Scientist: The target is an antibiotic biosynthesis monooxygenase from Flavobacteriales: MHGPMQRSWCKDGVCDLRPMGVIEDRVQLEPGHYVSIFISERSLDPPGYSEVMERMMEEAQKMEGYLGFESLRDGRDGVFMSYWQDLACVNAWAAHVGHRQAKERGVNEWYDAYRMVLCKVERTRWFRRAVSPRSA

The starting design is an 85-residue minibinder: MKELSEEEKEEIERDAELLRISLKEIIKTAKEEGKSKEQIAKLLGQALGNQGFMSGAFRSEAFKEELKKELTKVFEEEVKKLEAE

Structure prediction before any mutation:
């Protein structure tokens, strides 16, 4: 069985030994919420990318209307979906991230290609089997 | 040393104009969503902080200082318009 390698971490005496899947259970989406989708092909050696992105995600979590995010990276390919209460909130977060830097510079050093999409949620459904991820 | 190139000055002017466009869009959509002036101002402040960080990343201290000055000026102008309504 090709299950995900369990990624674990320990912080302040608390350890999470379950596999790191893409679905964040705390995300509670409803019709009318917004999804900002950023699809990217990262350059081979992006200067300072991880540090800046880490900082931006930390700031996003503090922003008004932040509902969470889910992401997946496979090598240089990445998909990041952030979730927002309404359009004003997602506009406040996303206003300058992709568009300006793609036109000026900066982002060209980090990405060979990207696509940014803004969606409004029409319907949502989720499922998680009741058993612990550790039993898998 | 302390001098910004003409290209850098033009870049900061473009960043400031992009911020203004973004703040106006935030204000418009926030009003349509029924947000208070206080909620809107908070969103504008968060947008200012995020753009300032992203636009200044890996730039000289002189660039960051001038960028902050110009972006803050745009922010203050838009907040003043909002409060006068």
């Amino acid at each position: 069985m090709h299950g995900p390698m369990q990624r674990s971490w320990c912080k302040d005496g608390v350890c999470d030994l379950r596999p790191m899947g893409v679905i964040e259970d705390r995300v509670q989406l409803e019709p009318g919420h917004y999804v900002s989708i950023f699809i990217s092909e990262r350059s081979l050696d992006p200067p300072g990318y991880s540090e800046v992105m880490e900082r931006m995600m930390e700031e996003a979590q503090k922003m008004e209307g932040y509902l969470g995010f889910e992401s997946l990276r496979d090598g240089r390919d990445g998909v990041f979906m952030s979730y927002w209460q309404d359009l004003a909130c997602v506009n406040a977060w996303a206003a300058h991230v992709g568009h300006r830097q793609a036109k000026e510079r900066g982002v060209n050093e980090w990405y060979d290609a990207y696509r940014m999409v803004l969606c409004k949620v029409e319907r949502t459904r989720w499922f998680r089997r009741a058993v612990s991820p550790r039993s898998a | 040393m302390k001098e910004l190139s003409e290209e850098e000055k033009e870049e900061i002017e473009r960043d400031a104009e992009l911020l203004r466009i973004s703040l106006k869009e935030i204000i418009k959509t926030a009003k349509e969503e029924g947000k208070s002036k206080e909620q809107i101002a908070k969103l504008l402040g968060q947008a200012l902080g995020n753009q300032g960080f992203m636009s200044g990343a890996f730039r000289s201290e002189a660039f960051k200082e001038e960028l902050k000055k110009e972006l803050t000026k745009v922010f203050e102008e838009e907040v003043k318009k909002l409060e006068a309504e």

Where does it sit?

Colleague: Against a mostly helical surface around target residues 86 to 104, and beside target Lys62 to Glu64. It uses its first two helices and the loop after each. Every structure and outcome here is computed, and none is measured.

Scientist: What does the first round, p.Glu11Asp/p.Ile26Leu/p.Ser55Asn, do?

Colleague: Predicted binding is greatly reduced, with no reliable pose. Of these binder residues, only Ile26 in helix 1 has steady contacts, with target Asn91 and Ala92. Leucine's different branching may fit poorly there, but the substitutions aren't tested separately.

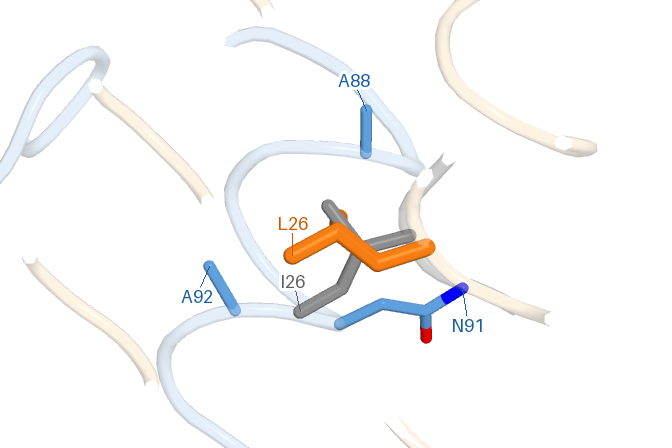
Binder p.Ile26Leu beside target Ala88, Asn91 and Ala92, with the old side chain gray, the new one orange and target residues blue. Dashes in these pictures mark polar contacts in a single prediction; some don't hold up in repeat predictions, and the text doesn't count them.

Scientist: And p.Thr29Val/p.Ser55Ala?

Colleague: Predicted binding is improved, so this becomes the parent sequence. Val29 in helix 1 keeps threonine's contacts with target Leu87 and Ala88, and trading a hydroxyl for a methyl plausibly suits these nonpolar neighbors. The loop's Ala55 newly grazes target His99 and Lys103, so either substitution could contribute.

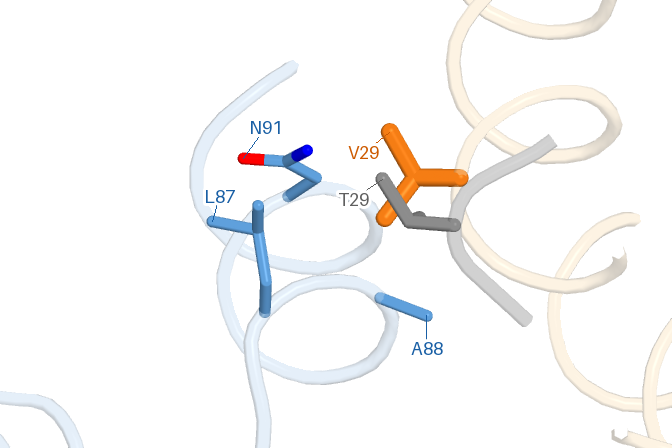
Binder p.Thr29Val with target Leu87, Ala88 and Asn91.

Scientist: How about p.Leu19Phe/p.Gln51Val/p.Phe53Glu?

Colleague: It comes out ahead in the prediction, and all three carry forward. The pose shifts, and Phe19 in helix 1 rests against target His99, which leucine only brushed. In the loop, Val51 loses glutamine's hydrogen bond to that histidine, while Glu53 gives up phenylalanine's contacts with target Val52, Arg55 and Met56 and approaches the like-charged Glu59. New backbone hydrogen bonds from binder Ala47 and Leu48 to target His99 may compensate.

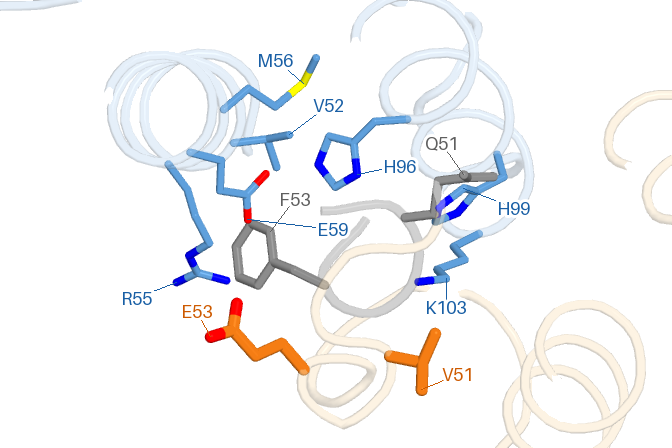
Binder p.Gln51Val/p.Phe53Glu with target Val52, Arg55, Met56, Glu59, His96, His99 and Lys103.

Scientist: What follows from p.Asp15Ser/p.Leu43Lys?

Colleague: This is predicted to diminish binding sharply. Leu43 in helix 2 nestles among target Glu64, Ala88, Cys89 and Ala92, a largely nonpolar spot where a charge is probably unwelcome. The binder docks differently, with Lys43 skimming target His99 and Lys103, and position 15 moving from target Ala102 to Ala88.

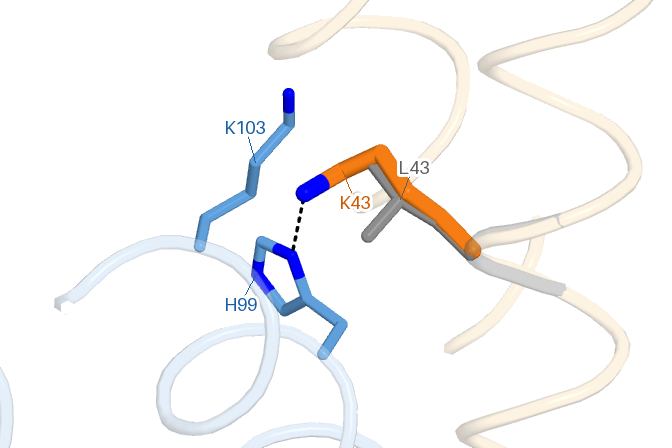
Binder p.Leu43Lys near target His99 and Lys103, with the old binder overlaid on the new pose.

Scientist: And p.Lys42Ser/p.Ala47Tyr, both in helix 2?

Colleague: It falls far behind in the prediction. Ser42 loses lysine's salt bridge to target Glu64. Tyrosine is probably too large for alanine's place against target Ala92, and in a different pose it meets target Ala102 and Lys103.

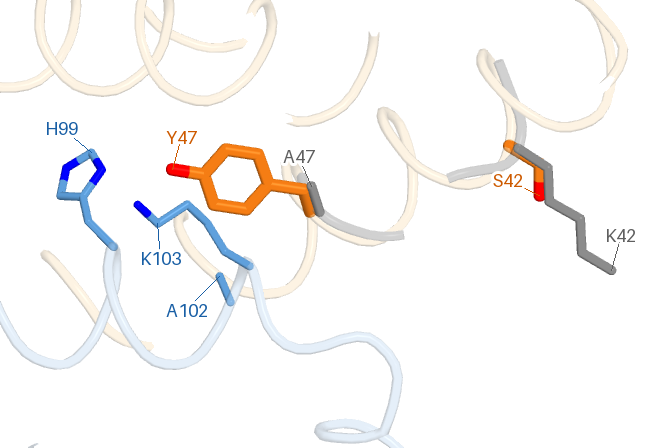
Binder p.Lys42Ser/p.Ala47Tyr with target His99, Ala102 and Lys103, the old binder overlaid on the new pose.

Scientist: What about p.Glu11Gln/p.Glu53Arg?

Colleague: The pair is expected to reduce affinity severely, and no dependable pose emerges. Binder Glu11 has no steady contact to lose. Arg53 might pair with target Glu59, but target Arg55 is also nearby and could repel it.

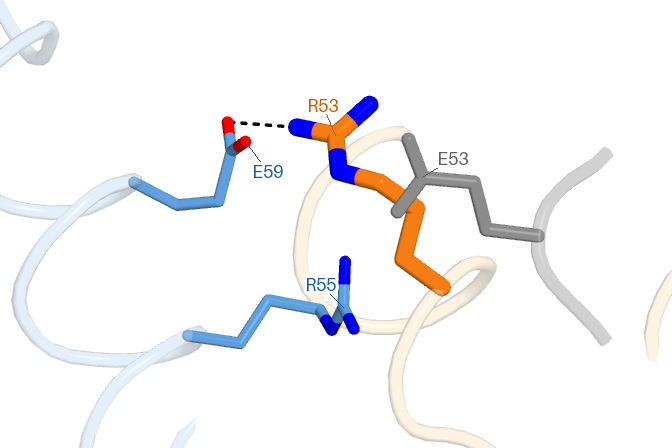
Binder p.Glu53Arg with target Arg55 and Glu59.

Scientist: Next is p.Leu48Thr/p.Arg59Phe/p.Leu71Glu.

Colleague: Predicted binding is reduced. The binder's Phe59 leans on target Lys103, removing arginine's like-charge encounter with target Arg105, and Glu71 in helix 3 forms a salt bridge to the same lysine. However, binder positions 47 and 48 lose their backbone hydrogen bonds to target His99, which may matter more.

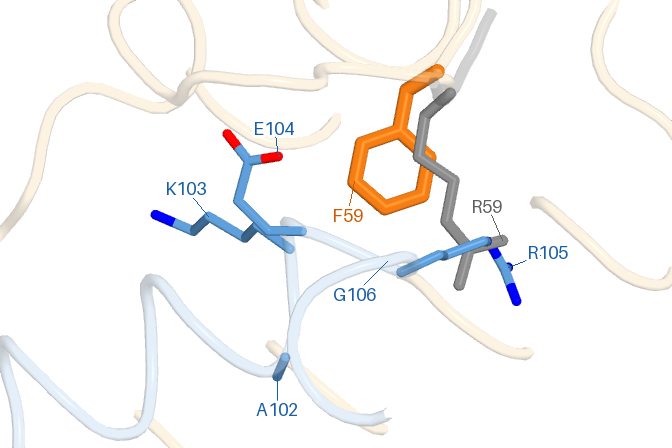
Binder p.Arg59Phe with target residues Ala102 through Gly106.

Scientist: And p.Leu48Val/p.Ala57Val/p.Leu67Phe?

Colleague: This too comes out behind in the prediction. The pose shifts and the loop's Val57 reaches target Val52, but Phe67 in helix 3 loses leucine's contact with target Lys103. The same backbone bonds disappear. Valine and threonine both branch near the backbone, which may disturb helix 2 at position 48.

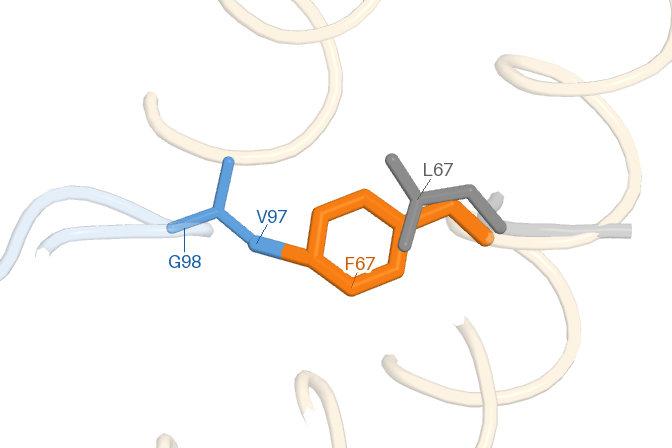
Binder p.Leu67Phe near target Val97 and Gly98, with the old binder overlaid on the new pose.

Scientist: What happens with p.Leu18Asn/p.Ile26Val in helix 1?

Colleague: It is predicted to boost binding and becomes the parent sequence. Val26 still touches target Asn91 and Ala92, while Asn18 grazes target Arg100, where leucine had no steady partner. The smaller valine may let the helix resettle: binder Phe19 moves from target His99 to Val97, and binder Ser22 meets target Ala95.

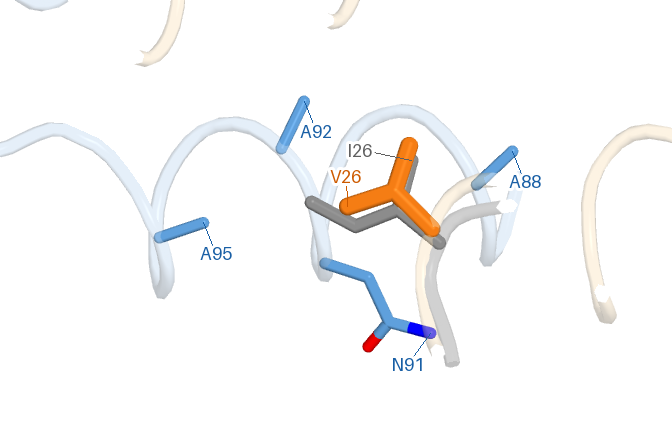
Binder p.Ile26Val with target Ala88, Asn91, Ala92 and Ala95.

Scientist: And p.Met54Leu/p.Phe58Gly in the loop?

Colleague: These are expected to enhance affinity, and both are kept. Leu54 retains methionine's contacts with target Arg55 and Gly98, adding Glu59 and a backbone hydrogen bond to target Gln101. Another backbone bond to Gln101 passes from binder Ala55 to Gly56. Phe58 has no steady contact by now, and glycine may help the loop bend.

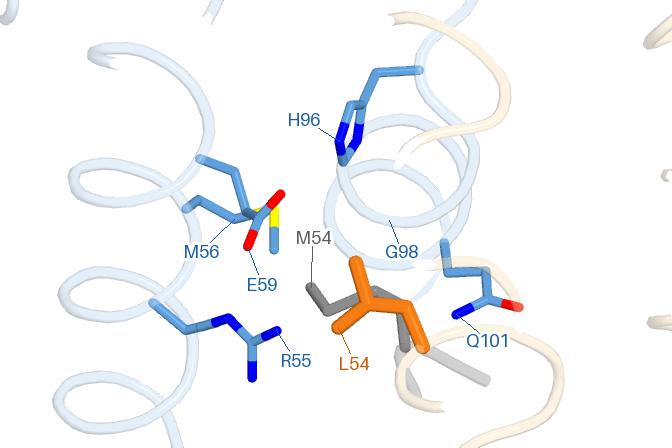
Binder p.Met54Leu with target Arg55, Met56, Glu59, His96, Gly98 and Gln101.

Scientist: How does p.Glu13Lys/p.Asp15Ser/p.Val29Phe fare?

Colleague: Predicted binding is much reduced, without a trustworthy pose. Binder Glu13 has no steady partner, but Asp15 now forms a salt bridge with target Arg100, which serine cannot. Phe29 may also crowd target Leu87 and Ala88.

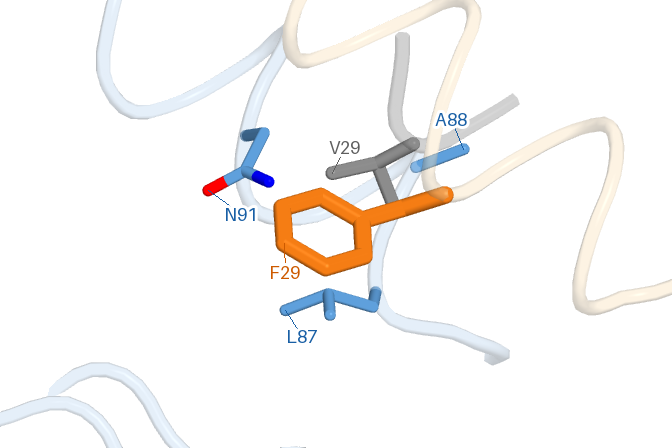
Binder p.Val29Phe with target Leu87, Ala88 and Asn91.

Scientist: And p.Gln46Glu/p.Glu53Trp?

Colleague: It lands far behind in the prediction, again with an uncertain pose. Gln46 in helix 2 hydrogen-bonds to the backbone of target Lys62 and Glu64. Glutamate cannot donate such bonds and brings a negative charge near Glu64. Trp53 also forfeits the salt bridge that binder Glu53 now makes with target Arg55.

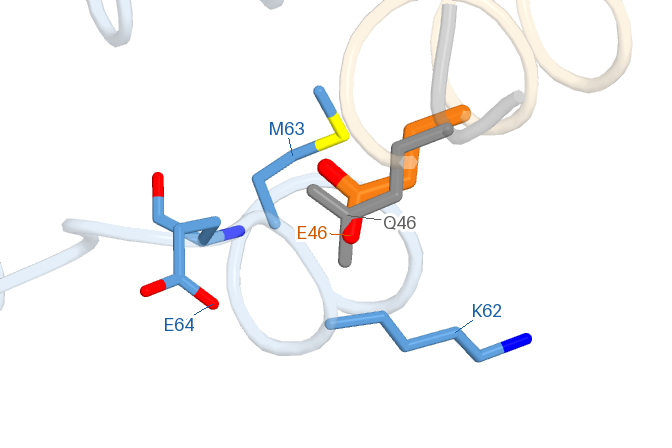
Binder p.Gln46Glu with target Lys62, Met63 and Glu64, the variant overlaid on the earlier design's pose.

Scientist: What does p.Lys35Tyr/p.Leu48Phe do?

Colleague: It is predicted to diminish binding. Tyr35, in the loop between helices 1 and 2, replaces lysine's salt bridge to target Asp86 with a hydrogen bond, probably a poorer match for an acid. Phe48, like leucine, only brushes target Val97.

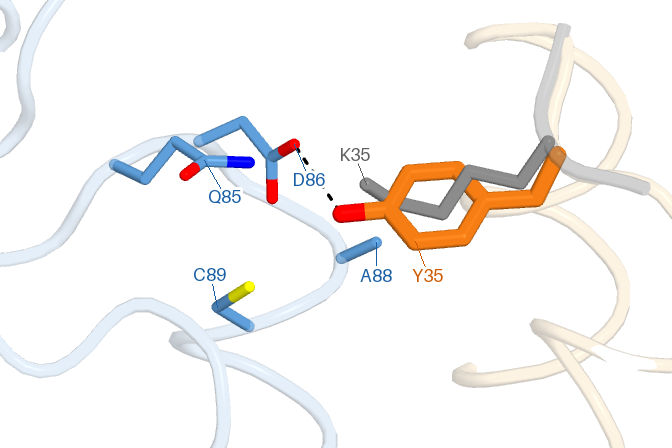
Binder p.Lys35Tyr with target Gln85, Asp86, Ala88 and Cys89.

Scientist: And p.Asn18Ser/p.Ala30Leu/p.Leu67Arg?

Colleague: Expected affinity drops steeply, and no convincing pose remains. The original binder residues only graze target Arg100, Ala88 and Gln101, respectively, so the contacts explain little. Leu30 might lack room.

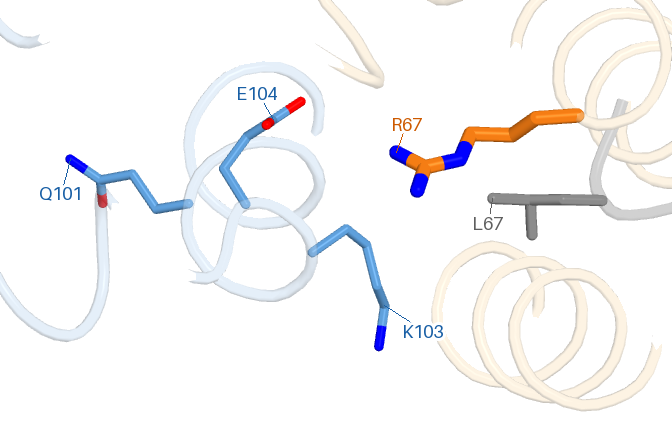
Binder p.Leu67Arg with target Gln101, Lys103 and Glu104.

Scientist: What about p.Leu48Val/p.Ala55Gln?

Colleague: Predicted binding is reduced. Where alanine made only glancing contact, binder Gln55 hydrogen-bonds to target Gln101 and the backbone of Ala95 and His96. Yet Val48 loses touch with the target, binder Asp15 loses target Arg100, and binder Phe19 leaves target Val97. The new bonds seem to come at the expense of helix 1.

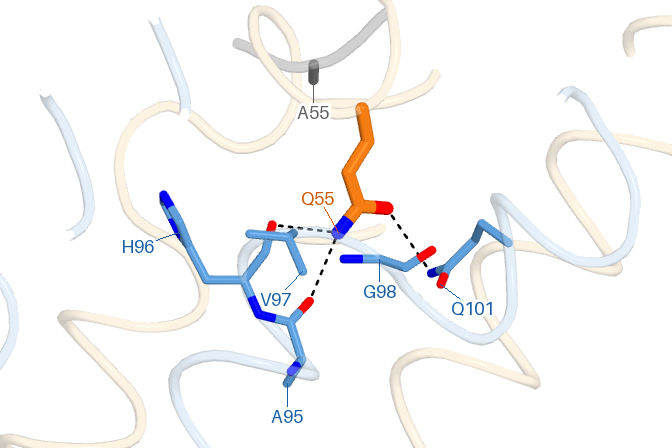
Binder p.Ala55Gln with target Ala95 through Gly98 and Gln101, the old binder overlaid on the new pose.

Scientist: And p.Asp15Glu/p.Gln46His?

Colleague: Predicted binding is essentially unchanged, so the parent sequence stays. His46 can donate hydrogen bonds and keeps glutamine's links to the target's Lys62 and Glu64 backbone. Glu15 loses the salt bridge to target Arg100, perhaps offset by binder Ser22 hydrogen-bonding to that arginine.

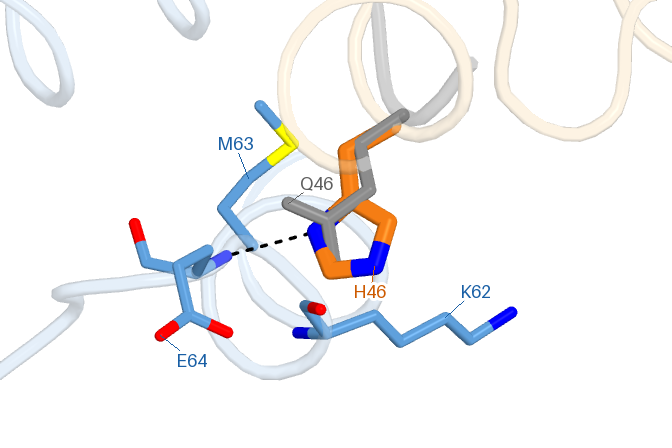
Binder p.Gln46His with target Lys62, Met63 and Glu64.

Scientist: How about p.Glu33Gly/p.Asn50Asp?

Colleague: It is expected to reduce affinity greatly. Despite lying near target Asp86, Glu33 in helix 1 hydrogen-bonds to the backbone of target Leu87 and Ala88, and glycine loses this likely anchor. The loop's Asp50 loses asparagine's light contact with target Arg55 and Glu59. The pose shifts, separating binder Asp15 from target Arg100.

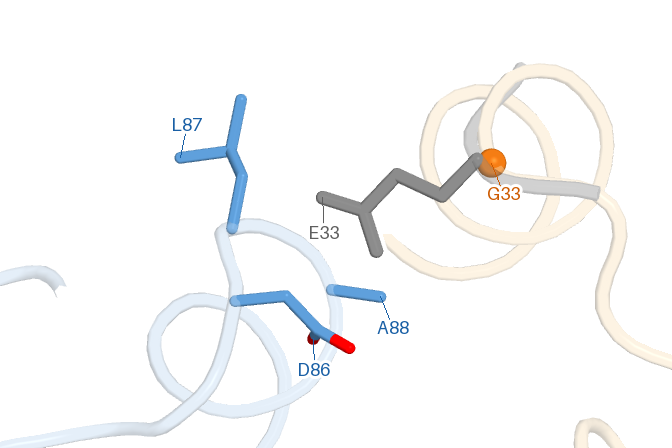
Binder p.Glu33Gly with target Asp86, Leu87 and Ala88.

Scientist: And p.Leu23Val/p.Gln46Val/p.Ala47Met?

Colleague: It comes out far behind in the prediction. Binder Val46 still touches target Met63 but cannot form glutamine's hydrogen bonds. In a shifted pose, the bulkier Met47 meets target Ala92, losing alanine's contact with Ala95 and backbone bond to Val97. Binder Val23 no longer reaches target Ala95.

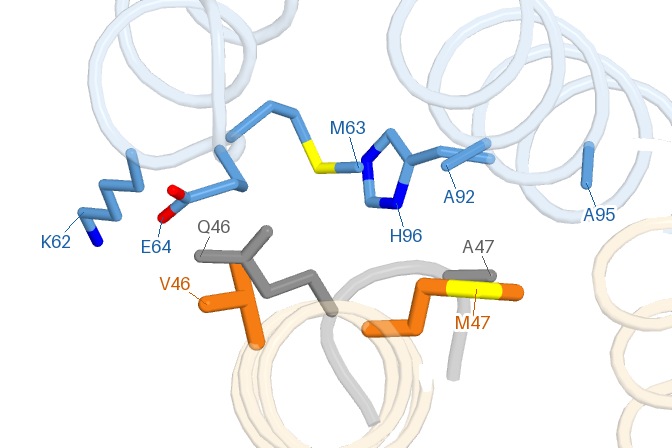
Binder p.Gln46Val/p.Ala47Met with target Lys62, Met63, Glu64, Ala92, Ala95 and His96.

Scientist: Which design is best overall?

Colleague: The one from round ten, far ahead of the start in the prediction and with a confidently modelled interface. It carries p.Leu18Asn/p.Leu19Phe/p.Ile26Val/p.Thr29Val/p.Gln51Val/p.Phe53Glu/p.Met54Leu/p.Ser55Ala/p.Phe58Gly.

Its sequence is: MKELSEEEKEEIERDAENFRISLKEVIKVAKEEGKSKEQIAKLLGQALGNVGELAGAGRSEAFKEELKKELTKVFEEEVKKLEAE

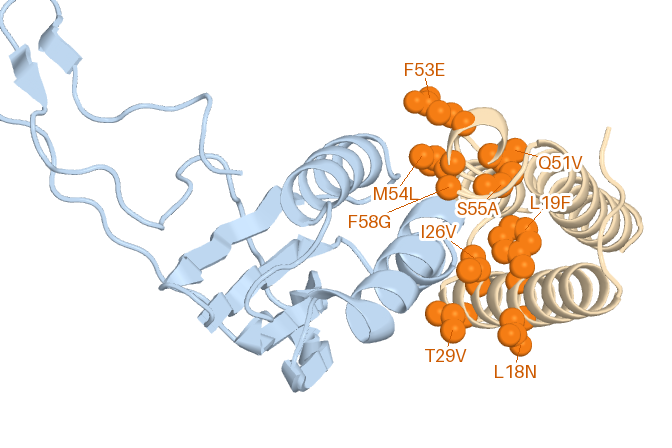
The final complex, with the target pale blue, the binder pale orange and side chains that differ from the start as orange spheres.

Scientist: So what does this target want from a binder?

Colleague: Substitutions always come in groups here, so single positions are inferences. The predictions favor compact nonpolar side chains against the target's Leu87 to Ala95 stretch: binder Val26, Val29, Leu43 and Ala47. Binder Phe19 covers target Val97, and Leu54 lies against target Arg55, Glu59 and Gly98.

Around these, they favor complementary charges, with binder Asp15, Lys35, Lys42 and Glu53 facing target Arg100, Asp86, Glu64 and Arg55, respectively. They also favor hydrogen bonds to the target's backbone, from binder Glu33 and from glutamine or histidine at 46.

They disfavor bulk at binder positions 29, 30 and 47, charge at 43, replacing Leu48, and adding new contacts at the cost of established ones.